Notebook on a nanobody against the bacterial protein D2V17_06745

Target, UPF0311 protein D2V17_06745: MVFAGKRLLLAALAAGASAAPAVAQDAPEPGLELLYRSVVTLGPAIEVGETGRGMRRIIPITGGTFEGPAIRGEILPMGWDWQLDRADGCTEIIADYFLRTDDGVVINVVNSGALCRPGEDGTPPPVRTSPVFEAPLGKYAWLSKGGYIGTLGFDPAAAEPAVVITVYRAN
Binder at the start, a nanobody of 116 residues: EVQLVESGGGLVQAGGSLRLSCAASGSISSVFDTGWYRQAPGKQRVVVASITSGGRTDYSNSVKGRFTISRDNAKNTVYLQMNSLKPEDTAVYYCWLLLRNGKEYWGQGTQVTVSS

Predicted starting complex, target first:
């Protein structure tokens, strides 16, 4: 009687205590698996100027290609990087553009990150991005269910101006 | 493609002055930042001074008050005026340019040697 009723109250207190051990055991380390490598062609910058949020410009996305083990195709010539110069010496990158797969499916990508000036330690941080995909229901809908990281590179064989965006899926 | 050509290095006594120039040539898209790095013997390359396309300047603490970065947009040239030079300023100085798409360009470097 007494122990059973106080056991319900003690179980509530024990539930609080059990939260700490779960933190110690735990978060899986994600790996990264190649999703695709893309060559993204760019147009000349269009300066907007200072807005209430800071200095804005548009970098047009004029086309390109992407290739990966599960998905490949072209980049449509109808996107842009909506850049914002921040007070901390970084330019915020928000690239909104479209992929078309080799079998004709159109997918939106919004790829966010920062391009930063070097700090006092003398190296700029590497550019790492967080792409988010919106695919229609069906064959490529799995894209909208994952977590992704992008890296920035350059291919001397690509027509200038262009960037290489390599996207990895967290697993 | 962009090419960067530095000039103005050389040998100078402590307390002296030099002016470095870096001319950019080729098809230049939107520039975010430009300036100088230096690499002293046995050390890593580090930033010295930079100037953004909007004119914001930044300097490493070791050169503040002695060095001045400036640019001439009509000539696509950036300058580093180096005054009150010290032996610890001895290094290869590299011009650097960062475009808004994240691409970097580097000059071949110019030697600055400050004798005591």
């Amino acid at each position: 009687m007494v122990f059973a009723g106080k056991r319900l109250l003690l179980a509530a207190l024990a539930a609080g205590a059990s939260a700490a051990p779960a933190v110690a055991q735990d978060a899986p380390e994600p790996g990264l698996e190649l999703l695709y490598r893309s060559v993204v062609t760019l147009g000349p910058a269009i300066e907007v100027g200072e807005t209430g949020r800071g200095m804005r410009r548009i970098i047009p996305i004029t086309g390109g290609t992407f290739e990966g083990p599960a998905i490949r195709g072209e980049i449509l010539p109808m996107g842009w990087d909506w850049q914002l110069d921040r007070a901390d010496g970084c330019t915020e990158i928000i690239a909104d553009y479209f992929l078309r797969t080799d079998d004709g499916v159109v997918i939106n990508v919004v790829n966010s990150g920062a391009l930063c000036r070097p700090g006092e330690d003398g190296t700029p941080p590497p550019v790492r991005t967080s792409p988010v995909f919106e695919a229609p229901l069906g064959k490529y809908a799995w894209l909208s269910k994952g977590g992704y990281i992008g890296t920035l590179g350059f291919d001397p064989a690509a027509a200038e101006p262009a960037v290489v965006i390599t996207v990895y899926r967290a697993n | 493609e962009v090419q960067l050509v530095e000039s103005g290095g050389g040998l100078v006594q402590a307390g002296g002055s030099l002016r470095l120039s870096c001319a950019a040539s080729g098809s230049i898209s939107s520039v975010f930042d430009t300036g100088w790095y230096r690499q002293a013997p046995g050390k890593q390359r580090v930033v010295v001074a930079s100037i953004t396309s909007g004119g914001r300047t930044d300097y490493s603490n070791s050169v503040k008050g002695r060095f001045t970065i400036s640019r001439d947009n009509a000539k696509n040239t950036v300058y580093l005026q180096m005054n009150s030079l010290k032996p610890e300023d001895t290094a290869v100085y590299y011009c650097w340019l960062l475009l808004r798409n994240g691409k970097e360009y580097w000059g071949q470097g110019t030697q600055v040697t400050v004798s005591s």

The site combines strand residues of the target, among them Leu42, Arg57, Asp85, Thr91 and Leu115, with loop residues, notably the stretch from Arg117 to Pro124. It is a mixed surface: greasy patches sit beside charged arginines and acids. Numbers run sequentially along each chain as shown, so they don't follow an antibody numbering scheme. All structures and outcomes below are computed estimates; nothing has been measured. Each design is compared with the parent sequence, meaning the best one so far.

Predicted binding verdict, Asp58Ile in the binder: improved by a wide margin. The mutation joins the parent sequence. Asp58, in CDR2, forms a salt bridge with the target's Arg117; Ile58 packs against that same arginine instead. The binder's Asp33 still pairs with Arg117, so a second acid may be dispensable, and an apolar side chain may suit the arginine's carbon chain better.

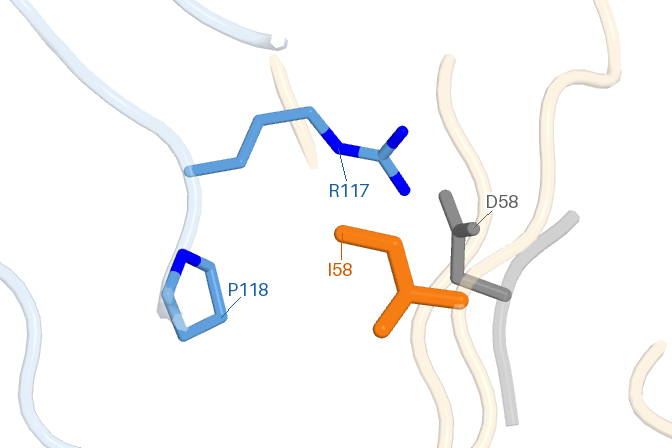
Close-up of Asp58Ile with the target's Arg117 and Pro118; the old side chain is gray, the new one orange and the target residues blue. The close-ups each come from a single predicted structure, whose polar contacts are dashed; only those that persist from model to model count as bonds in the text.

Here Phe32Leu with Arg100Ser is examined. Predicted binding to the target is greatly diminished by the pair, and the parent sequence stays as it was. Phe32, in CDR1, lies against Cys90, Thr91, Leu115, Cys116 and Arg117 of the target; Leu32 keeps only Thr91 and Leu115 and adds Arg57. In CDR3, Arg100 has a salt bridge with the target's Asp85 and packs on Arg57. Ser100 retains just a backbone hydrogen bond to Gln83. The whole pose shifts. Losing the positive charge beside Asp85 is a likely cost, though the two mutations can't be separated.

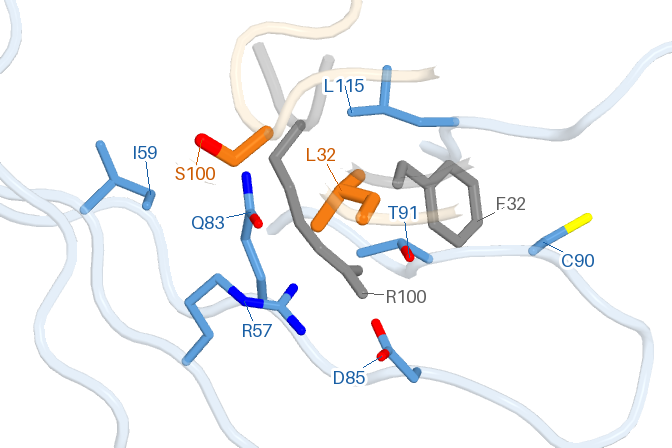
Close-up of Phe32Leu and Arg100Ser, with Arg57, Asp85, Thr91 and Leu115 among the target residues drawn.

Predicted affinity after Phe32Leu, Arg56Phe and Asn101Pro stands far below that of the parent sequence, which is kept. Phe32 has the broad contact already described, Arg56 in CDR2 makes a backbone hydrogen bond to the target's Arg117, and Asn101 in CDR3 only grazes Leu42, Leu152, Phe154 and Val163. The model settles on no reliable placement for the new side chains. Leucine's smaller, non-aromatic side chain may fill the space at 32 less well, but three mutations arrive together and none can be singled out.

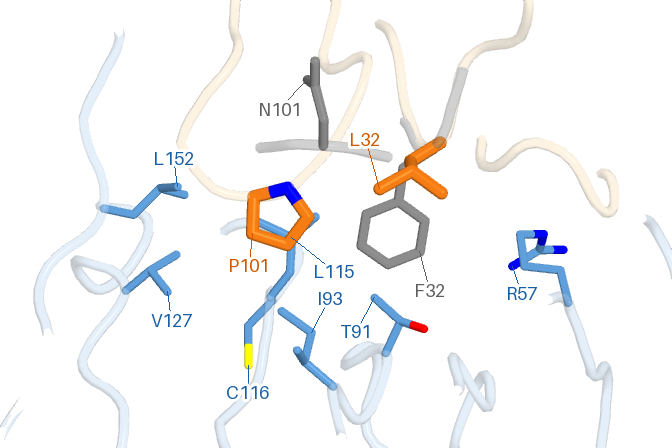
Close-up of Phe32Leu and Asn101Pro, laid onto the earlier design's pose, with Arg57, Thr91, Leu115 and Leu152 among the target residues drawn.

Predicted binding verdict, Ser50Tyr, Thr57Leu and Asn101Thr in the binder: much worsened. The parent sequence is unchanged. Ser50, in CDR2, hydrogen-bonds to the target's Arg117; Thr57, also in CDR2, has only slight contact with that arginine, and Asn101 touches its neighbors lightly. No trustworthy pose comes back for the variant. Tyrosine is far bulkier than serine and may crowd Arg117, but the share of each mutation is unknown.

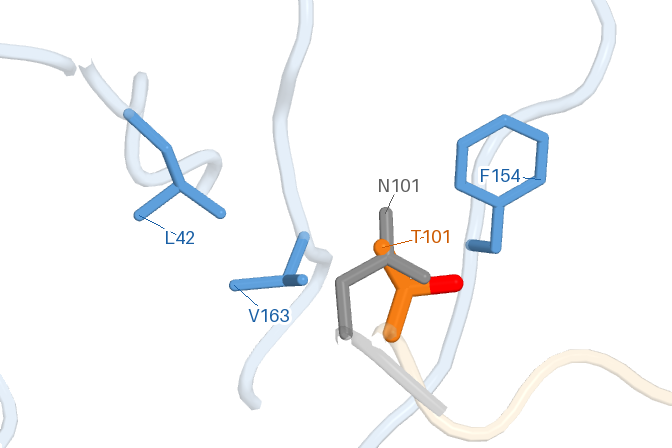
Close-up of Asn101Thr with the target's Leu42, Phe154 and Val163.

Here Asp33Glu with Ile58Gly is examined. Predicted binding to the target is strongly diminished by the pair, so neither is carried forward. Asp33, in CDR1, packs on the target's Arg117 and forms a salt bridge with it, while Ile58 packs on the same residue. The variant's interface can't be modelled with confidence. Glutamate preserves the negative charge, whereas glycine has no side chain to pack, so position 58 is the likelier weak point, though this is unproven.

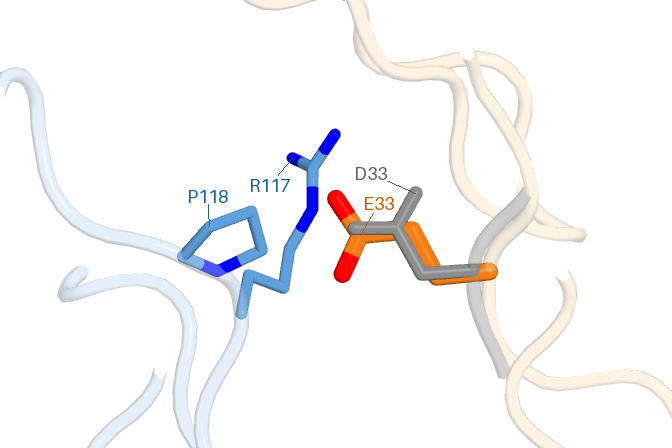
Close-up of Asp33Glu, laid onto the earlier design's pose, with the target's Arg117 and Pro118.

Predicted affinity after Ser29Trp, Ser53Gly and Trp96Met stands above that of the parent sequence, and all three mutations are carried forward. Ser29, in CDR1, has no lasting contact with the target. Trp29 packs on Leu42, Ile59 and Pro161, and its side chain hydrogen-bonds to the backbone of Gly43. Position 53 in CDR2 is idle before and after, and Met96 in CDR3 keeps Trp96's packing on Pro118. Nearby, the binder's Tyr37 moves from Pro118 to Asp121 and Gly122. The large aromatic ring on an apolar patch is the plausible source of the gain, but no design here isolates it.

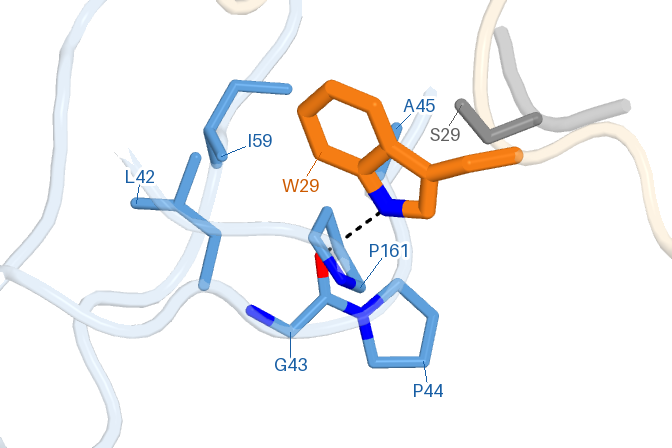
Close-up of Ser29Trp, with Leu42, Gly43, Ile59 and Pro161 among the target residues drawn.

Predicted binding verdict, Phe32Asn and Ile58Tyr in the binder: far worse. The parent sequence stands. Asn32 gains a hydrogen bond to the target's Thr91 and still packs on Leu115, but gives up Cys90, Cys116 and Arg117. Tyr58 keeps its packing on Arg117 and adds a hydrogen bond to Glu120. Elsewhere, the binder's Arg45 drops its hydrogen bond to the backbone of Asp121. A small polar side chain probably suits the largely apolar surroundings of position 32 less well than phenylalanine, with Ile58Tyr as a possible accomplice.

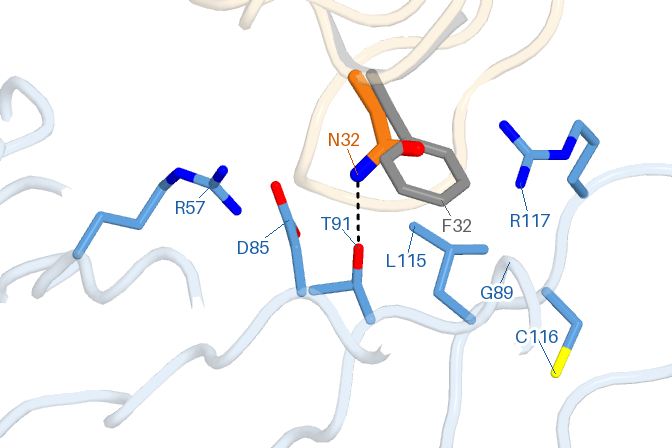
Close-up of Phe32Asn, with Thr91, Leu115, Cys116 and Arg117 among the target residues drawn.

Here Ile51Tyr with Leu98His is examined. Predicted binding to the target is heavily diminished by the pair, and the parent sequence remains. Leu98, in CDR3, packs on Pro118 and Pro124 of the target; Ile51, in CDR2, only skims Arg117. The new contacts can't be read, as the pose is unreliable. Histidine is more polar than leucine and may be a poorer partner for two prolines, though Ile51Tyr could matter as much.

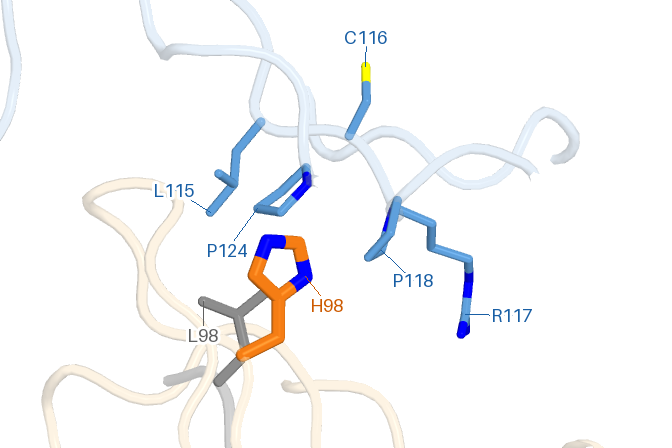
Close-up of Leu98His, with Leu115, Arg117, Pro118 and Pro124 among the target residues drawn.

Predicted affinity after Trp29Phe, Met96Trp and Gly102Leu stands far below that of the parent sequence, which is retained. Trp29 packs on Leu42, Ile59 and Pro161 and bonds to the backbone of Gly43; Met96 packs on Pro118; Gly102 in CDR3 lies only lightly against Leu115, Leu152 and Phe154. The variant yields no dependable interface. Phenylalanine is aromatic but can't make tryptophan's side-chain hydrogen bond, which may contribute. The three effects remain tangled.

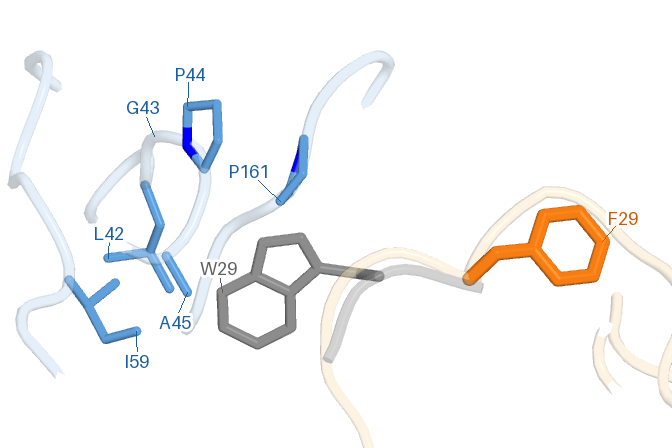
Close-up of Trp29Phe, with Leu42, Gly43, Ile59 and Pro161 among the target residues drawn.

Predicted binding verdict, Phe32Trp and Arg100Gly in the binder: severely worsened. Neither mutation is kept. Phe32 still holds its place against Thr91, Leu115 and their neighbors, and Arg100 pairs with Asp85, packs on Arg57 and hydrogen-bonds to Gln83. The model can't place the replacements convincingly. Glycine has no charge to offer Asp85, a probable loss, while the effect of the larger ring at 32 stays hidden.

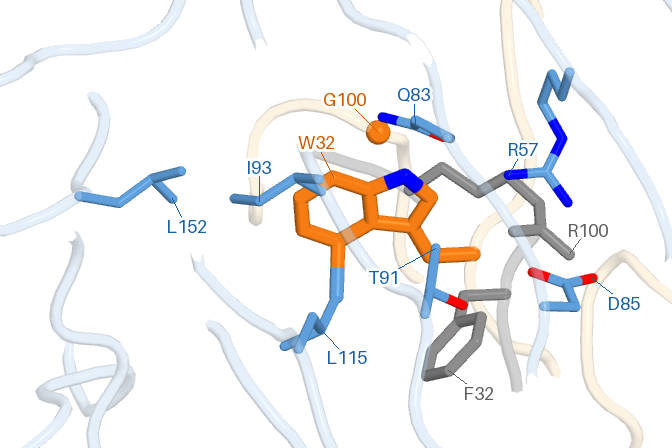
Close-up of Phe32Trp and Arg100Gly, with Arg57, Gln83, Asp85 and Leu115 among the target residues drawn.

Here Asp33Met is examined alone. Predicted binding to the target is greatly diminished by it, and the parent sequence keeps its aspartate. Asp33 has a salt bridge with Arg117 and packs on Arg117 and Pro118. Met33 retains only the packing on Arg117. The binder's Ser50 and Arg56 also lose hydrogen bonds to that arginine. Methionine is uncharged, so the missing salt bridge is the natural suspect.

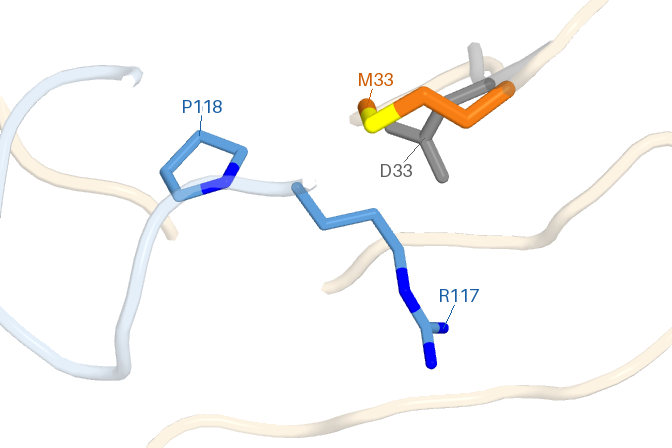
Close-up of Asp33Met with the target's Arg117 and Pro118.

Predicted affinity after Ser50His and Ile51Glu stands far below that of the parent sequence, which goes on unchanged. Ser50 hydrogen-bonds to Arg117, and Ile51 has only marginal contact with it. No firm pose emerges for the pair. An added acid near an arginine might look favorable on charge alone, so the contacts don't explain this result.

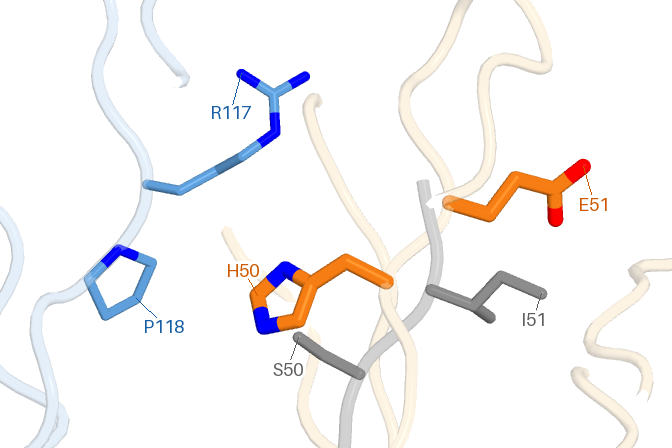
Close-up of Ser50His and Ile51Glu with the target's Arg117 and Pro118.

Predicted binding verdict, Arg100Tyr, Lys103Leu and Tyr105Arg in the binder: worsened by a wide margin. The parent sequence holds. All three positions are in CDR3: Arg100 pairs with Asp85, Lys103 packs on Phe154, and Tyr105 hydrogen-bonds to Glu160. What replaces these contacts is unclear, because the modelled pose is not credible. Tyrosine can't supply arginine's positive charge to Asp85, a likely part of the loss, but not demonstrably all of it.

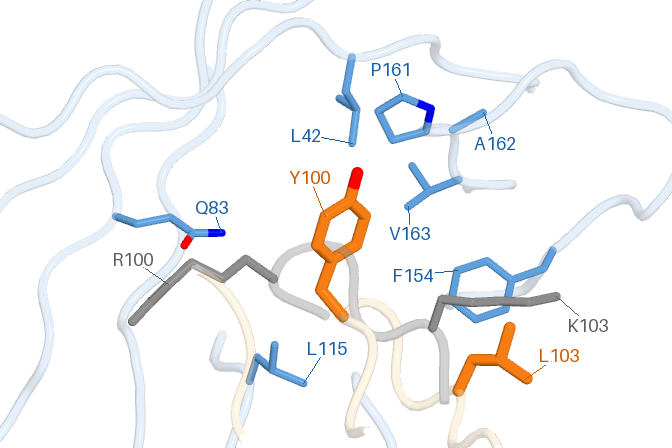
Close-up of Arg100Tyr and Lys103Leu, laid onto the earlier design's pose, with Gln83, Leu115, Phe154 and Val163 among the target residues drawn.

Here Phe32Trp with Leu99Tyr is examined. Predicted binding to the target is strongly diminished by the pair, and the parent sequence is kept. Trp32 still packs on Thr91, Leu115, Cys116 and Arg117, losing only Cys90. In CDR3, Leu99 has faint contact with Leu115, while Tyr99 packs on Phe154 and Pro156. The binder also adopts a different pose. These local contacts look respectable and don't account for the drop.

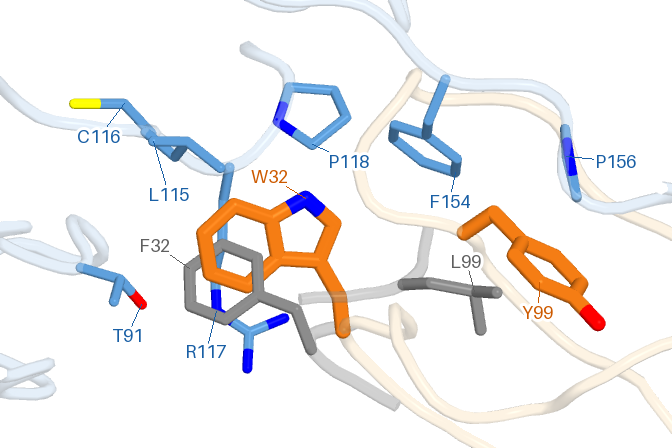
Close-up of Phe32Trp and Leu99Tyr, with Thr91, Leu115, Arg117, Phe154 and Pro156 among the target residues drawn.

Predicted affinity after Arg100Gln stands far below that of the parent sequence, which retains its arginine. Gln100 still packs on Arg57 but loses the salt bridge with Asp85 and the hydrogen bonds to Gln83. Trp29 also loses its bond to the backbone of Gly43. As the only mutation, it carries the whole effect; glutamine is polar but neutral, so the lost charge pairing is the likely reason.

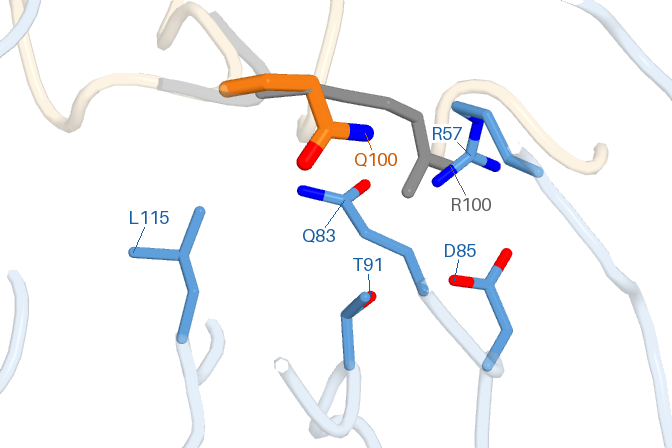
Close-up of Arg100Gln, with Arg57, Gln83, Asp85 and Leu115 among the target residues drawn.

Predicted binding verdict, Asp33Glu and Glu104Gln in the binder: improved. Both mutations enter the parent sequence. Glu33 keeps the salt bridge with Arg117 but not the packing on Arg117 and Pro118. In CDR3, Gln104 still packs on Pro124 and gains a side-chain hydrogen bond to the backbone of Gly122. Phe32 loses Cys90 and Thr91, and Ser50 its bond to Arg117. Removing a negative charge near the target's Glu120 and Asp121 may help, but the pair can't be divided.

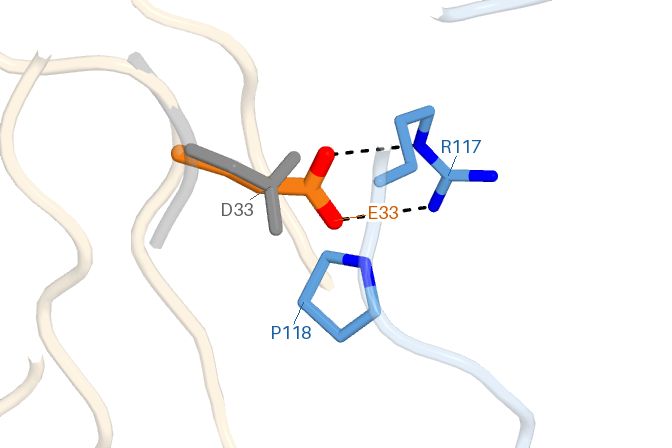
Close-up of Asp33Glu with the target's Arg117 and Pro118.

The best design overall is this last one, predicted to bind far better than the start. It carries Ser29Trp, Asp33Glu, Ser53Gly, Asp58Ile, Trp96Met and Glu104Gln.

Final binder: EVQLVESGGGLVQAGGSLRLSCAASGSIWSVFETGWYRQAPGKQRVVVASITGGGRTIYSNSVKGRFTISRDNAKNTVYLQMNSLKPEDTAVYYCMLLLRNGKQYWGQGTQVTVSS

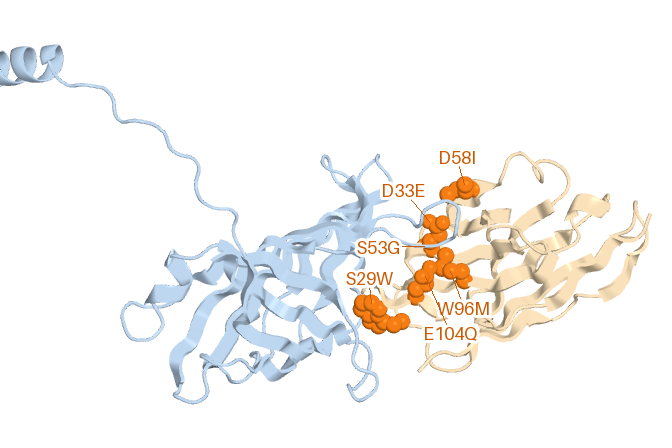
The whole final complex, with the target pale blue, the binder pale orange and the side chains that differ from the start shown as orange spheres.

What the predictions favor is a binder that answers the target's charges and covers its apolar patches. Position 33 needs an acid for Arg117: aspartate and glutamate both appear in successful designs, while methionine alone is costly. Position 100 needs arginine for Asp85 and Arg57; glutamine fails alone, and serine, glycine and tyrosine fail in company. Position 58 favors isoleucine over aspartate; glycine and tyrosine there do poorly, though never tested alone. Phenylalanine is the safest choice at 32, since leucine, asparagine and tryptophan all accompany large losses, again always with partners. Tryptophan at 29 is a promising cover for Leu42, Ile59 and Pro161, and glutamine at 104 a promising partner for Gly122, but neither is proven individually. Leucine at 98 and lysine at 103 are best left in place, on weaker evidence. Above all, avoid neutralizing residues 33 or 100.